# Minibinder variants against RimM

The target is ribosome maturation factor RimM from Deinococcus radiodurans.

Target sequence: MTRPEASGPPDATRLGHLLGPHGVQGGIKLYVLGDPAQVLALKRVYVESRGWLSLRRAEGMPPNLVLYLAGVSSREGAEELRGLQVYATDAELPDLEEGTFYYHDLRGLEVYGAGGERLGTVSDVMDAGHQDLLVVDYGGGTSFVPLQAPYVEVPLAGGKPGAVHLTADAPAGLIGPEPGEEDGAAES

Starting binder sequence: SERELLERLLAKLIEIFREAAGERGKYEDDGNKPVKYRTGGPFSEELLRKLKELYEEVSRKAGPNERFVRALRNQIQFIIEIFEQIKRKSQ

The predicted pose of the binder on its target:
């Protein structure tokens, strides 16, 4: 059985939920679902049932964060917020650094080779720690393409990524088998 | 079959990447997760070592009649070469 209603405002990302007080001046621990850096940059958060509250500051407290919210200045006030979900909208998320993309903007993009040939579709993005990989469905299988200069370009169209292009620096056969080799053994 | 072999080898590759992601790969909602276009940057020696180990296994299994397994071998080799280039630039 699914939950009867969605939580949060339109176009919102759930950041986590509040655990309880930290200290006596209204600090509140946040269990963080995503990248803590996104929260540290916010000027406000949406708190379930309470609406938008200004974020006066946030501190790292591994594995959590501590939030200080306007209007919450006591341990008792912070305790009242225990368990509530916390959100930010896309508009409240920090501006992305140049050359940074959201996963949802990359999924579904067509992938082209250096000669303009269509090679496949980005089905997902995979986190490999220090590197991110495009997961490309080329019809016969899956390839993993590092989102890395100078092998890949992601031009913007109307302010959003429009397609993925392999450059001339990308090895032939990075996506799928090399053309023409051993094709006669398999027919559609 | 080649498809079954390919799927098993791909699953190993995916596991290697997920281990490299660590706790970050356990988040439930990743639509608004940022990904950075890289020109260089940090590098994981453990990831590279595991990729090289898988490359050797895939190479042993990439016979003349397994063209998609050979393609996977080549793709892993290219990823390794990219990571080696990043390693050299970070020195």
């Amino acid at each position: 059985m699914t939950r009867p209603e969605a939580s949060g405002p339109p176009d919102a990302t759930r950041l986590g939920h509040l655990l309880g007080p930290h200290g006596v001046q209204g600090g509140i621990k946040l269990y963080v679902l995503g990248d803590p850096a996104q929260v540290l940059a916010l000027k406000r958060v949406y708190v379930e049932s309470r609406g938008w509250l200004s974020l006066r500051r946030a501190e790292g407290m591994p594995p959590n964060l501590v939030l200080y919210l306007a209007g919450v200045s006591s341990r008792e006030g912070a305790e009242e917020l225990r368990g509530l979900q916390v959100y930010a909208t896309d508009a409240e998320l920090p501006d992305l650094e140049e050359g940074t993309f959201y996963y949802h903007d990359l999924r579904g993009l067509e992938v082209y080779g250096a000669g303009g040939e269509r090679l496949g579709t980005v089905s997902d993005v995979m986190d490999a720690g220090h590197q991110d990989l495009l997961v490309v469905d080329y019809g016969g299988g899956t390839s993993f393409v590092p989102l890395q200069a100078p092998y890949v370009e992601v031009p913007l169209a109307g302010g959003k990524p429009g397609a993925v292009h392999l450059t001339a620096d990308a090895p032939a056969g990075l996506i799928g088998p090399e053309p023409g080799e051993e094709d006669g053994a398999a027919e559609s | 079959s080649e498809r079954e072999l390919l799927e098993r080898l791909l699953a190993k590759l995916i596991e290697i990447f997920r281990e490299a992601a660590g706790e970050r790969g356990k988040y439930e909602d990743d639509g608004n997760k940022p990904v950075k276009y890289r020109t260089g940057g940090p590098f994981s020696e453990e990831l590279l070592r595991k990729l090289k180990e898988l490359y050797e296994e895939v190479s042993r299994k990439a016979g003349p009649n397994e063209r998609f397994v050979r393609a996977l071998r080549n793709q892993i080799q290219f990823i390794i070469e990219i990571f080696e280039q990043i390693k050299r630039k970070s020195q």

All complexes described here are computer models, and the binding outcomes drawn from them are predictions rather than measurements.

## Serine 44 to aspartate, glutamine 77 to arginine, glutamine 85 to aspartate

In the predictions, these edits appear neutral, so the starting binder remains the parent sequence. Binder position 44 only grazes target His130, and position 77 makes no lasting contact before or after. Binder Asp85 loses the hydrogen bond that glutamine makes to target Tyr151, without evident net cost.

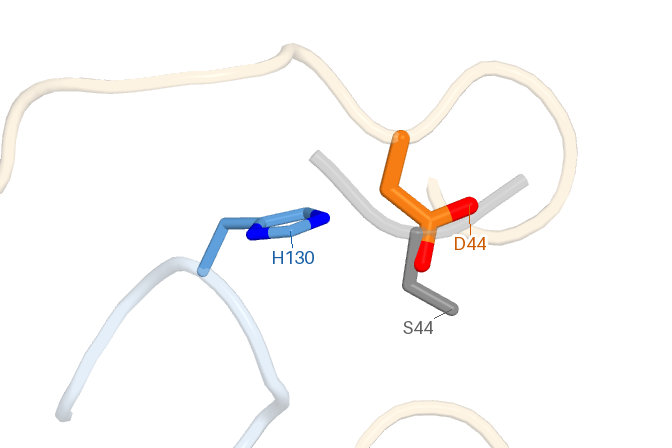
Serine 44 to aspartate beside target His130, with the old side chain gray, the new one orange and the target blue. Dashes in these pictures mark polar contacts in a single prediction; a bond that most other predictions lack is treated as absent in the text.

## Asparagine 32 to lysine, valine 35 to isoleucine

Predicted binding is likely on par with the parent sequence, which is retained. Binder Ile35 keeps the strand's backbone hydrogen bond to target Phe101 and reaches target Leu106 and Val125, plausibly fitting because it is β-branched like valine. Binder Lys32 stays peripheral, and nearby backbone bonds to target Gly99, Tyr103 and His104 are lost.

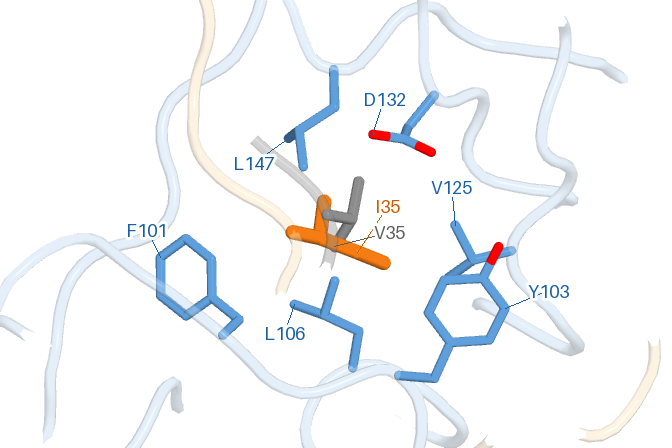
Valine 35 to isoleucine near target Phe101, Leu106 and Val125, with the old binder overlaid on the new pose.

## Leucine 6 to tyrosine, glycine 31 to proline

Modeling suggests these edits may make the binder more potent, and both are carried forward. In the binder's first helix, Leu6 has no stable contact, whereas Tyr6 rests against target Gly141 and hydrogen-bonds to the backbone of target Thr142. Binder Pro31 maintains backbone bonding to target His104 and may stiffen its loop. Either edit could account for the gain.

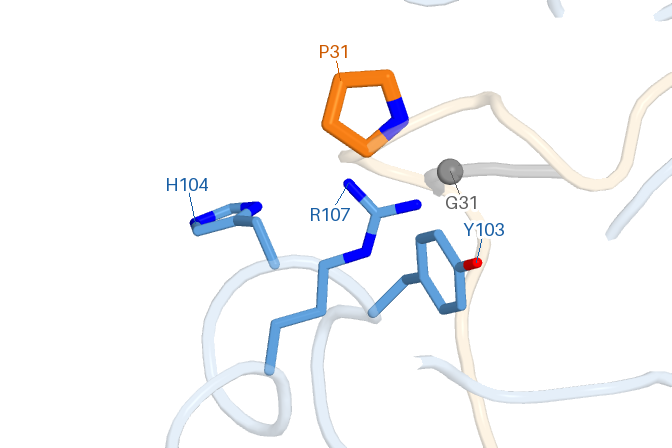
Glycine 31 to proline near target Tyr103, His104 and Arg107.

## Glutamate 23 to phenylalanine, phenylalanine 78 to glutamine

This pair appears to boost predicted binding slightly and joins the parent sequence. In the binder's third helix, Gln78 still meets target Pro171 and Leu174 but releases Ala172 and Gly173, suggesting that this target loop does not need an aromatic partner. Binder position 23 loses contact with target Tyr31. These losses do not readily explain the improvement.

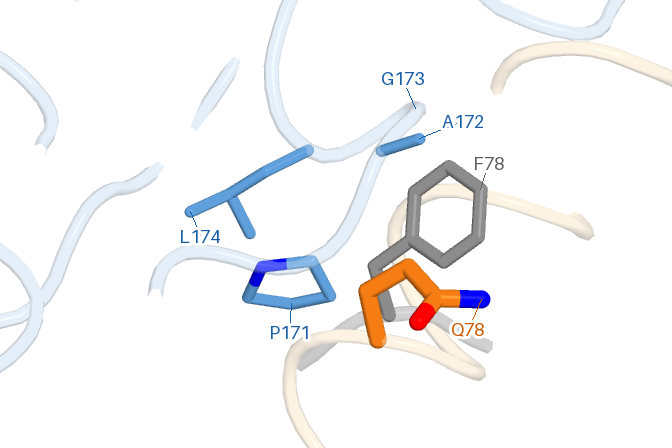
Phenylalanine 78 to glutamine against target Pro171 through Leu174.

## Phenylalanine 17 to lysine, alanine 71 to serine

This mutant is predicted to bind far more loosely than the parent sequence and is discarded. It cannot be placed reliably on the target. In the parent, binder Phe17 lies against target Met126, Ala128, Leu133 and Phe144, while binder Ala71 touches target Pro177. Burying a charge in that hydrophobic patch is the likelier problem, although serine may contribute.

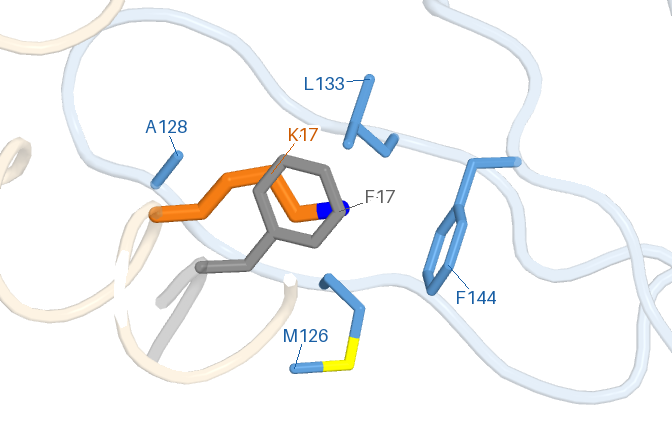
Phenylalanine 17 to lysine with target Met126, Ala128, Leu133 and Phe144.

## Phenylalanine 17 to tyrosine, lysine 33 to leucine

These edits may render the binder less potent, according to the model, and neither is kept. The binder sits differently, with Tyr17 bonding to the backbone of target Gln131 and leaving target Phe144, perhaps to satisfy its hydroxyl. Binder Leu33 touches target Ser7 and cannot replace lysine's salt bridge to target Asp127.

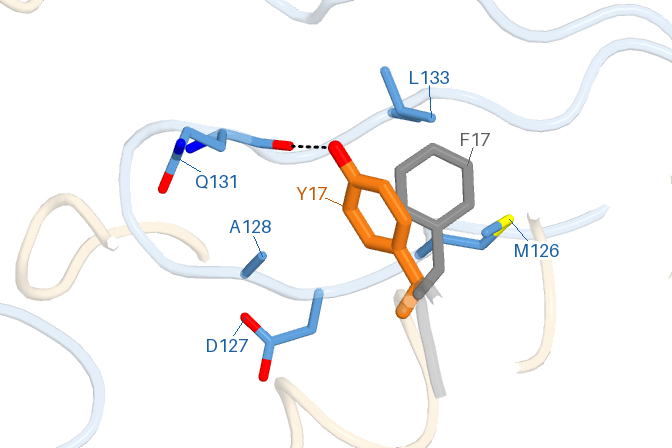
Phenylalanine 17 to tyrosine near target Met126, Gln131 and Leu133, with the old binder overlaid.

## Tyrosine 6 to glutamine, valine 35 to phenylalanine

In the predictions, this pair appears to compromise binding severely and is dropped. No dependable complex emerges. In the parent sequence, binder Val35 fits among target Tyr103, Leu106, Val125 and Asp132, where a phenyl ring may be too bulky. Removing binder Tyr6, which bonds to target Thr142, could also matter.

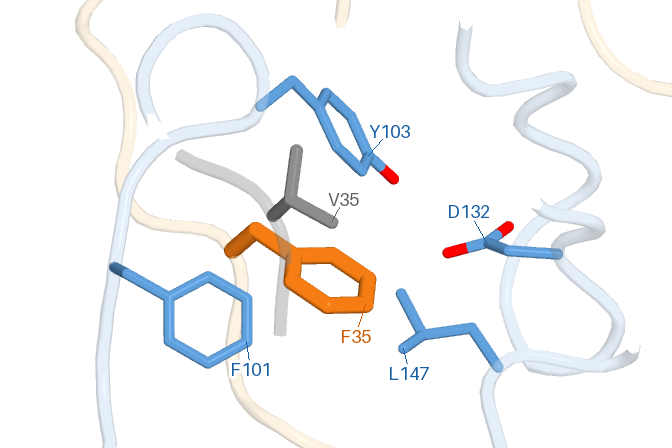
Valine 35 to phenylalanine near target Phe101, Tyr103 and Asp132, with the old binder overlaid.

## Phenylalanine 17 to methionine, alanine 21 to histidine, asparagine 74 to threonine

Computed binding is likely looser than for the parent sequence, which stands. Binder Met17 retains target Met126 and Leu133 but loses Ala128 and Phe144. Binder His21 engages target Ala128 through His130, and binder Thr74 meets target Gly173. One reading is that these additions cannot replace the packing of a flat, nonpolar ring.

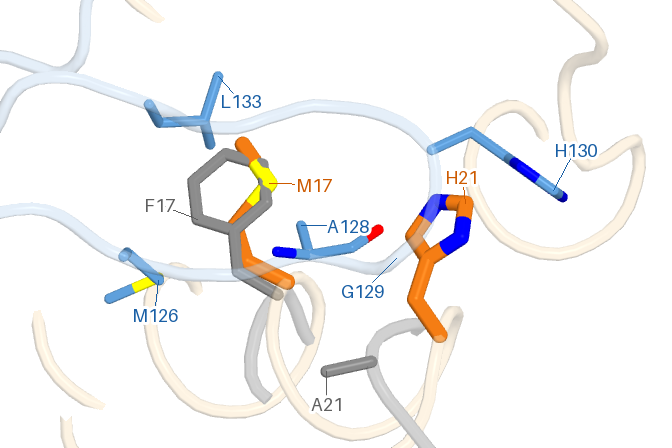
Phenylalanine 17 to methionine and alanine 21 to histidine near target Met126, Ala128 and His130, with the old binder overlaid.

## Glutamine 78 to alanine, glutamine 85 to aspartate

These edits may raise the binder's predicted potency, and the mutant becomes the parent sequence. Binder Ala78 preserves contact with target Pro171 and Leu174, so a methyl group seems sufficient for this nonpolar surface. Binder Asp85 both hydrogen-bonds to and leans against target Tyr151. The same aspartate makes no stable contact in the first mutant, suggesting that its role depends on context.

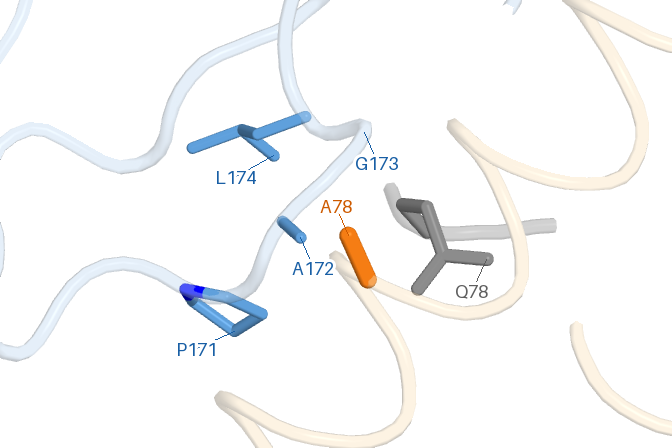
Glutamine 78 to alanine against target Pro171 through Leu174.

## Threonine 39 to glutamine, isoleucine 86 to tryptophan

The pair appears neutral in the model and is not adopted. Binder Gln39 still touches target Ala149, and binder Trp86 still touches target Gln148. Neither larger side chain finds an additional partner.

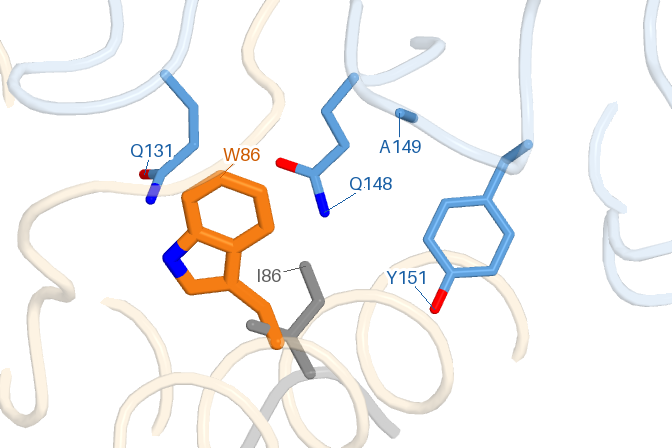
Isoleucine 86 to tryptophan near target Gln131, Gln148 and Tyr151.

## Tyrosine 37 to leucine, glutamate 66 to methionine

This mutant is expected to bind about as tightly as the parent sequence, which is unchanged. Binder Leu37 loses tyrosine's hydrogen bond to target Val152 but keeps the backbone bond to target Gly99 and the packing along target Leu147 through Ala149, which may suffice. Binder position 66 remains off the interface.

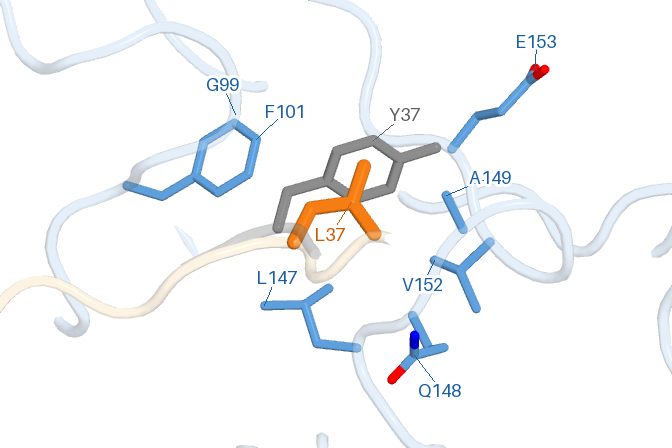
Tyrosine 37 to leucine among target Gly99, Leu147 and Val152.

## Aspartate 30 to histidine, asparagine 32 to arginine

These loop edits may leave the binder equally potent in the model, and neither is retained. Binder Arg32 gains a salt bridge to target Asp90 and a hydrogen bond to target Tyr102, while binder His30 bonds to the backbone of target Leu33 instead of Gly34. Desolvation costs or contacts lost elsewhere may cancel the gains.

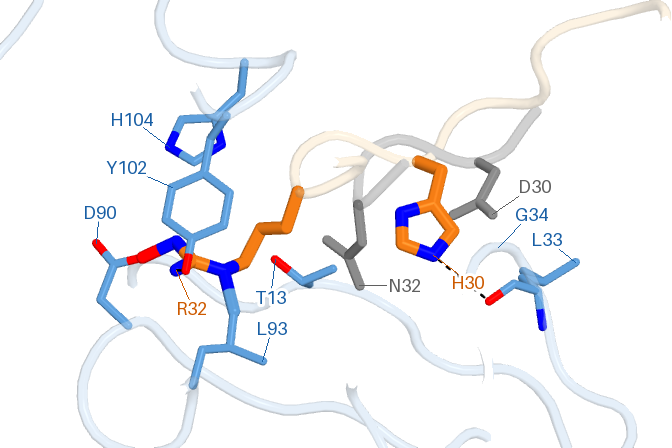
Aspartate 30 to histidine and asparagine 32 to arginine near target Leu33, Asp90 and Tyr102.

## Lysine 12 to arginine, arginine 38 to glutamine

Computationally, these edits appear neutral, and the parent sequence stays. Binder position 12 has no persistent partner. Binder Gln38 preserves the bonds to the backbones of target His130, Leu147 and Ala149, which suggests that arginine's charge is dispensable.

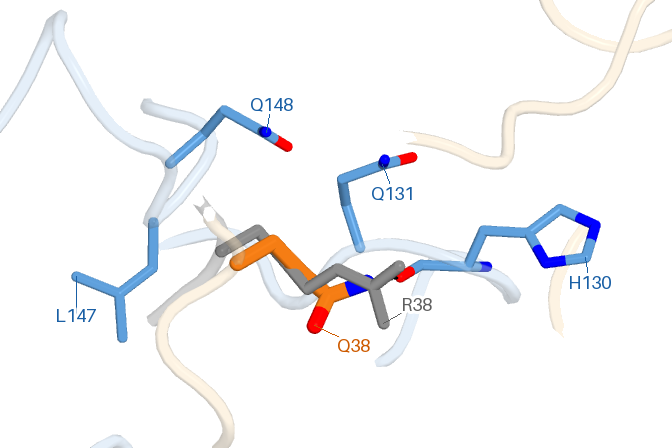
Arginine 38 to glutamine near target His130, Gln131, Leu147 and Gln148.

## Arginine 3 to histidine, tyrosine 6 to glutamine, valine 35 to leucine

The predicted outcome is a much looser binder than the parent sequence, and the mutant is rejected. Binder His3 loses the bond to target Gly140, which binder Gln6 takes up while leaving target Gly141 and Thr142. Binder Leu35 keeps valine's partners, so its contacts reveal no defect, although leucine lacks the β-branching that favors a strand. The helix edits, the strand edit or both could be responsible.

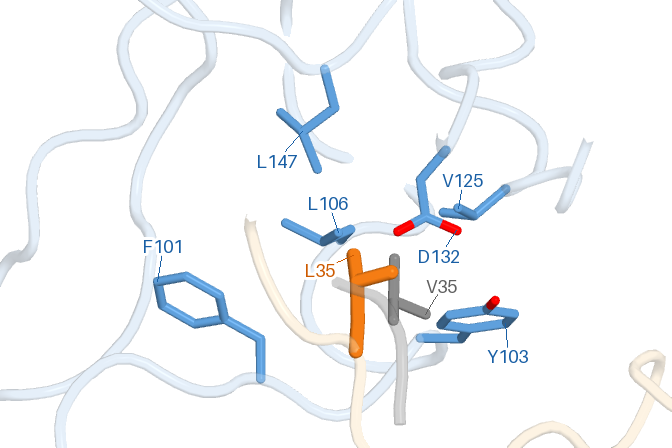
Valine 35 to leucine among target Tyr103, Leu106 and Val125, with the old binder overlaid.

## Phenylalanine 23 to glutamate, proline 42 to glutamate, glutamine 75 to asparagine

Together these edits may make the binder slightly more potent, as modeled, and all are carried forward. Binder Asn75 trades glutamine's bonds to target Tyr138 and Gly176 for bonds to the backbones of target Phe144, Gly173 and Leu174. Binder Glu42 adds a hydrogen bond to target His130, while the restored binder Glu23 has no steady partner. The new polar contacts plausibly supply the gain, but no edit is isolated.

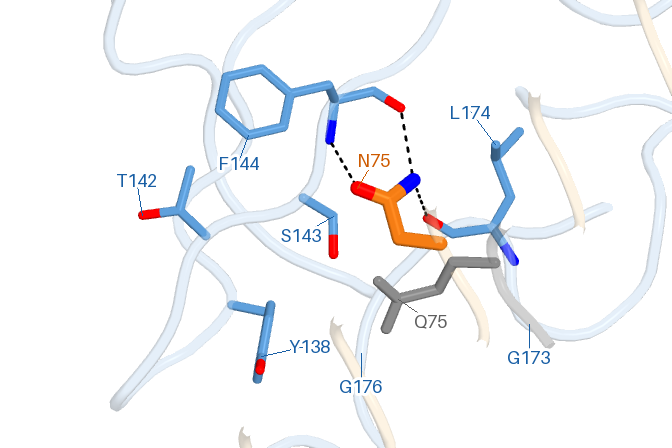
Glutamine 75 to asparagine among target Tyr138, Phe144, Gly173 and Leu174.

## Tyrosine 37 to leucine, arginine 38 to asparagine

This pair appears to leave predicted binding unchanged and is set aside. Binder Leu37 releases target Ala149 and Val152, and binder Asn38 hydrogen-bonds to target Gln148 in place of His130. The loop's main-chain bonds to target Gly99, Leu147 and Ala149 survive, which may explain the tolerance.

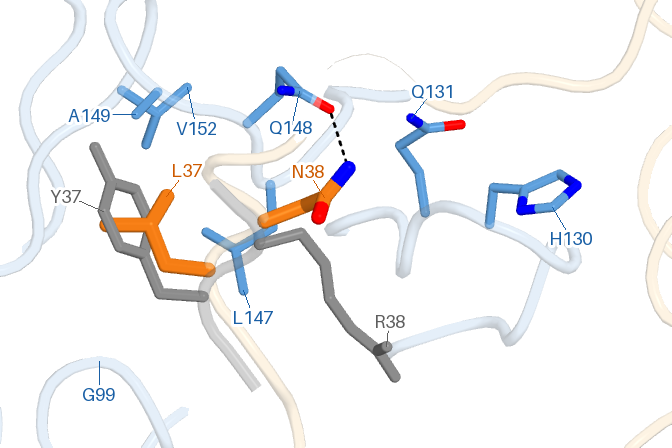
Tyrosine 37 to leucine and arginine 38 to asparagine near target Gly99, His130 and Gln148.

## Tyrosine 6 to glutamine, arginine 67 to histidine, asparagine 75 to histidine

Modeled affinity is likely level with the parent sequence, which is kept. Binder Gln6 loses hold of the target, binder His67 moves from target Pro177 to Asp183, and binder His75 maintains bonds to target Phe144 and Leu174. Unless the histidines compensate, this suggests that Gln6 alone does not explain the large losses in the earlier mutants carrying it.

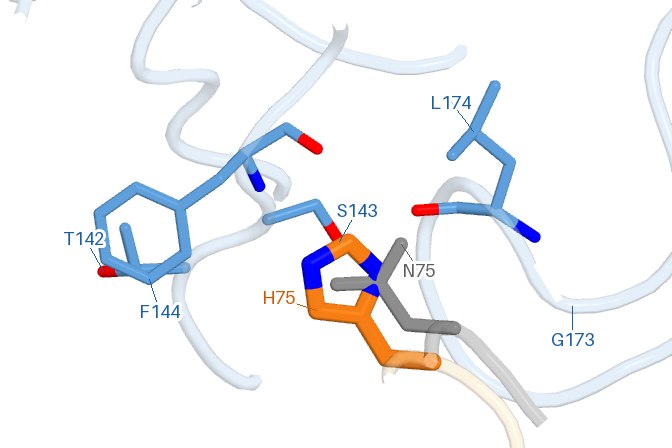
Asparagine 75 to histidine near target Ser143, Phe144 and Leu174.

## Tyrosine 37 to leucine, arginine 38 to glutamine

By prediction, these edits may leave the binder as potent as the parent sequence, and they are not taken up. Binder Leu37 again covers less of the target than tyrosine, while binder Gln38 keeps the bond to target His130. The main-chain bonds of both residues persist.

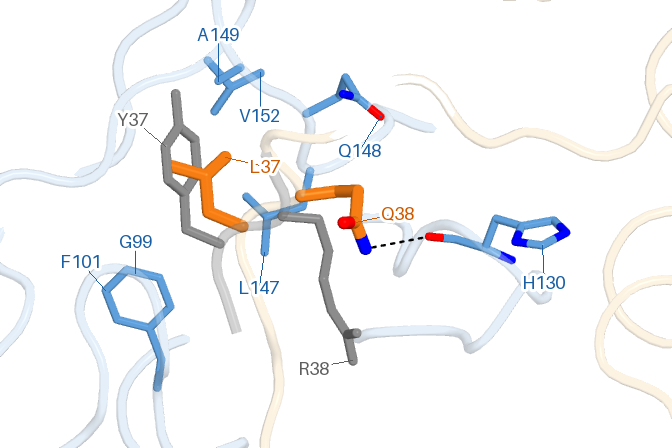
Tyrosine 37 to leucine and arginine 38 to glutamine near target Gly99, His130 and Leu147.

## Arginine 38 to glutamine, asparagine 74 to aspartate

In the model, this mutant appears neutral and does not replace the parent sequence. Binder Gln38 preserves arginine's hydrogen bonds. Binder Asp74 still touches target Gly173 and sits near the like charge of target Glu181 without an apparent net penalty.

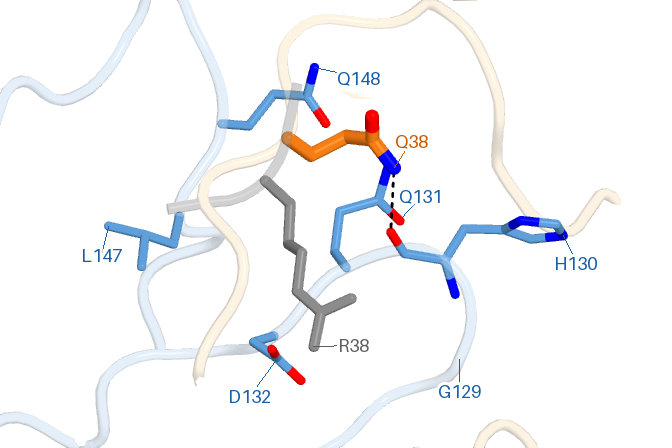
Arginine 38 to glutamine near target His130, Asp132 and Gln148.

## What the predictions favor

The best design is the mutant that introduces Glu42 and Asn75, and it is predicted to bind far better than the start. It also carries Tyr6, Pro31, Ala78 and Asp85.

Final binder sequence: SERELYERLLAKLIEIFREAAGERGKYEDDPNKPVKYRTGGEFSEELLRKLKELYEEVSRKAGPNERFVRALRNNIQAIIEIFEDIKRKSQ

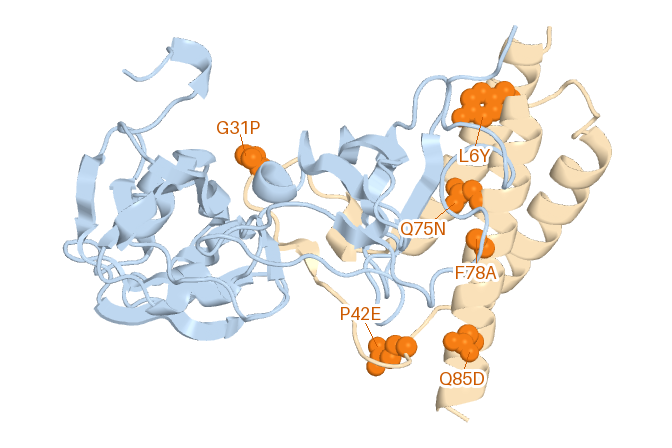
The final complex, with the target pale blue, the binder pale orange and side chains that differ from the start as orange spheres.

The predictions favor two nonpolar anchors, though both are inferred from combined edits. One is phenylalanine at binder position 17, against target Ala128, Leu133 and Phe144. The other is valine or isoleucine at binder position 35, whose backbone pairs with target Phe101 and whose side chain meets target Tyr103, Leu106 and Val125. Binder positions 37 and 38 seem to contribute mainly through their backbones, accepting leucine at 37 and glutamine or asparagine at 38.

Around these anchors, the favored binder has a small side chain at 78, facing target Pro171 and Leu174, and proline in its loop at 31. It places hydrogen-bonding side chains at 6, 42, 75 and 85, facing target Thr142, His130, Phe144 and Tyr151, respectively.

The predictions argue against lysine, tyrosine or methionine at binder position 17 and against phenylalanine or leucine at 35. Replacing binder Arg3 or Lys33 also accompanies weaker modeled binding. Extra bulk at binder positions 39 and 86, or extra polar contacts from 30 and 32, brings no predicted benefit.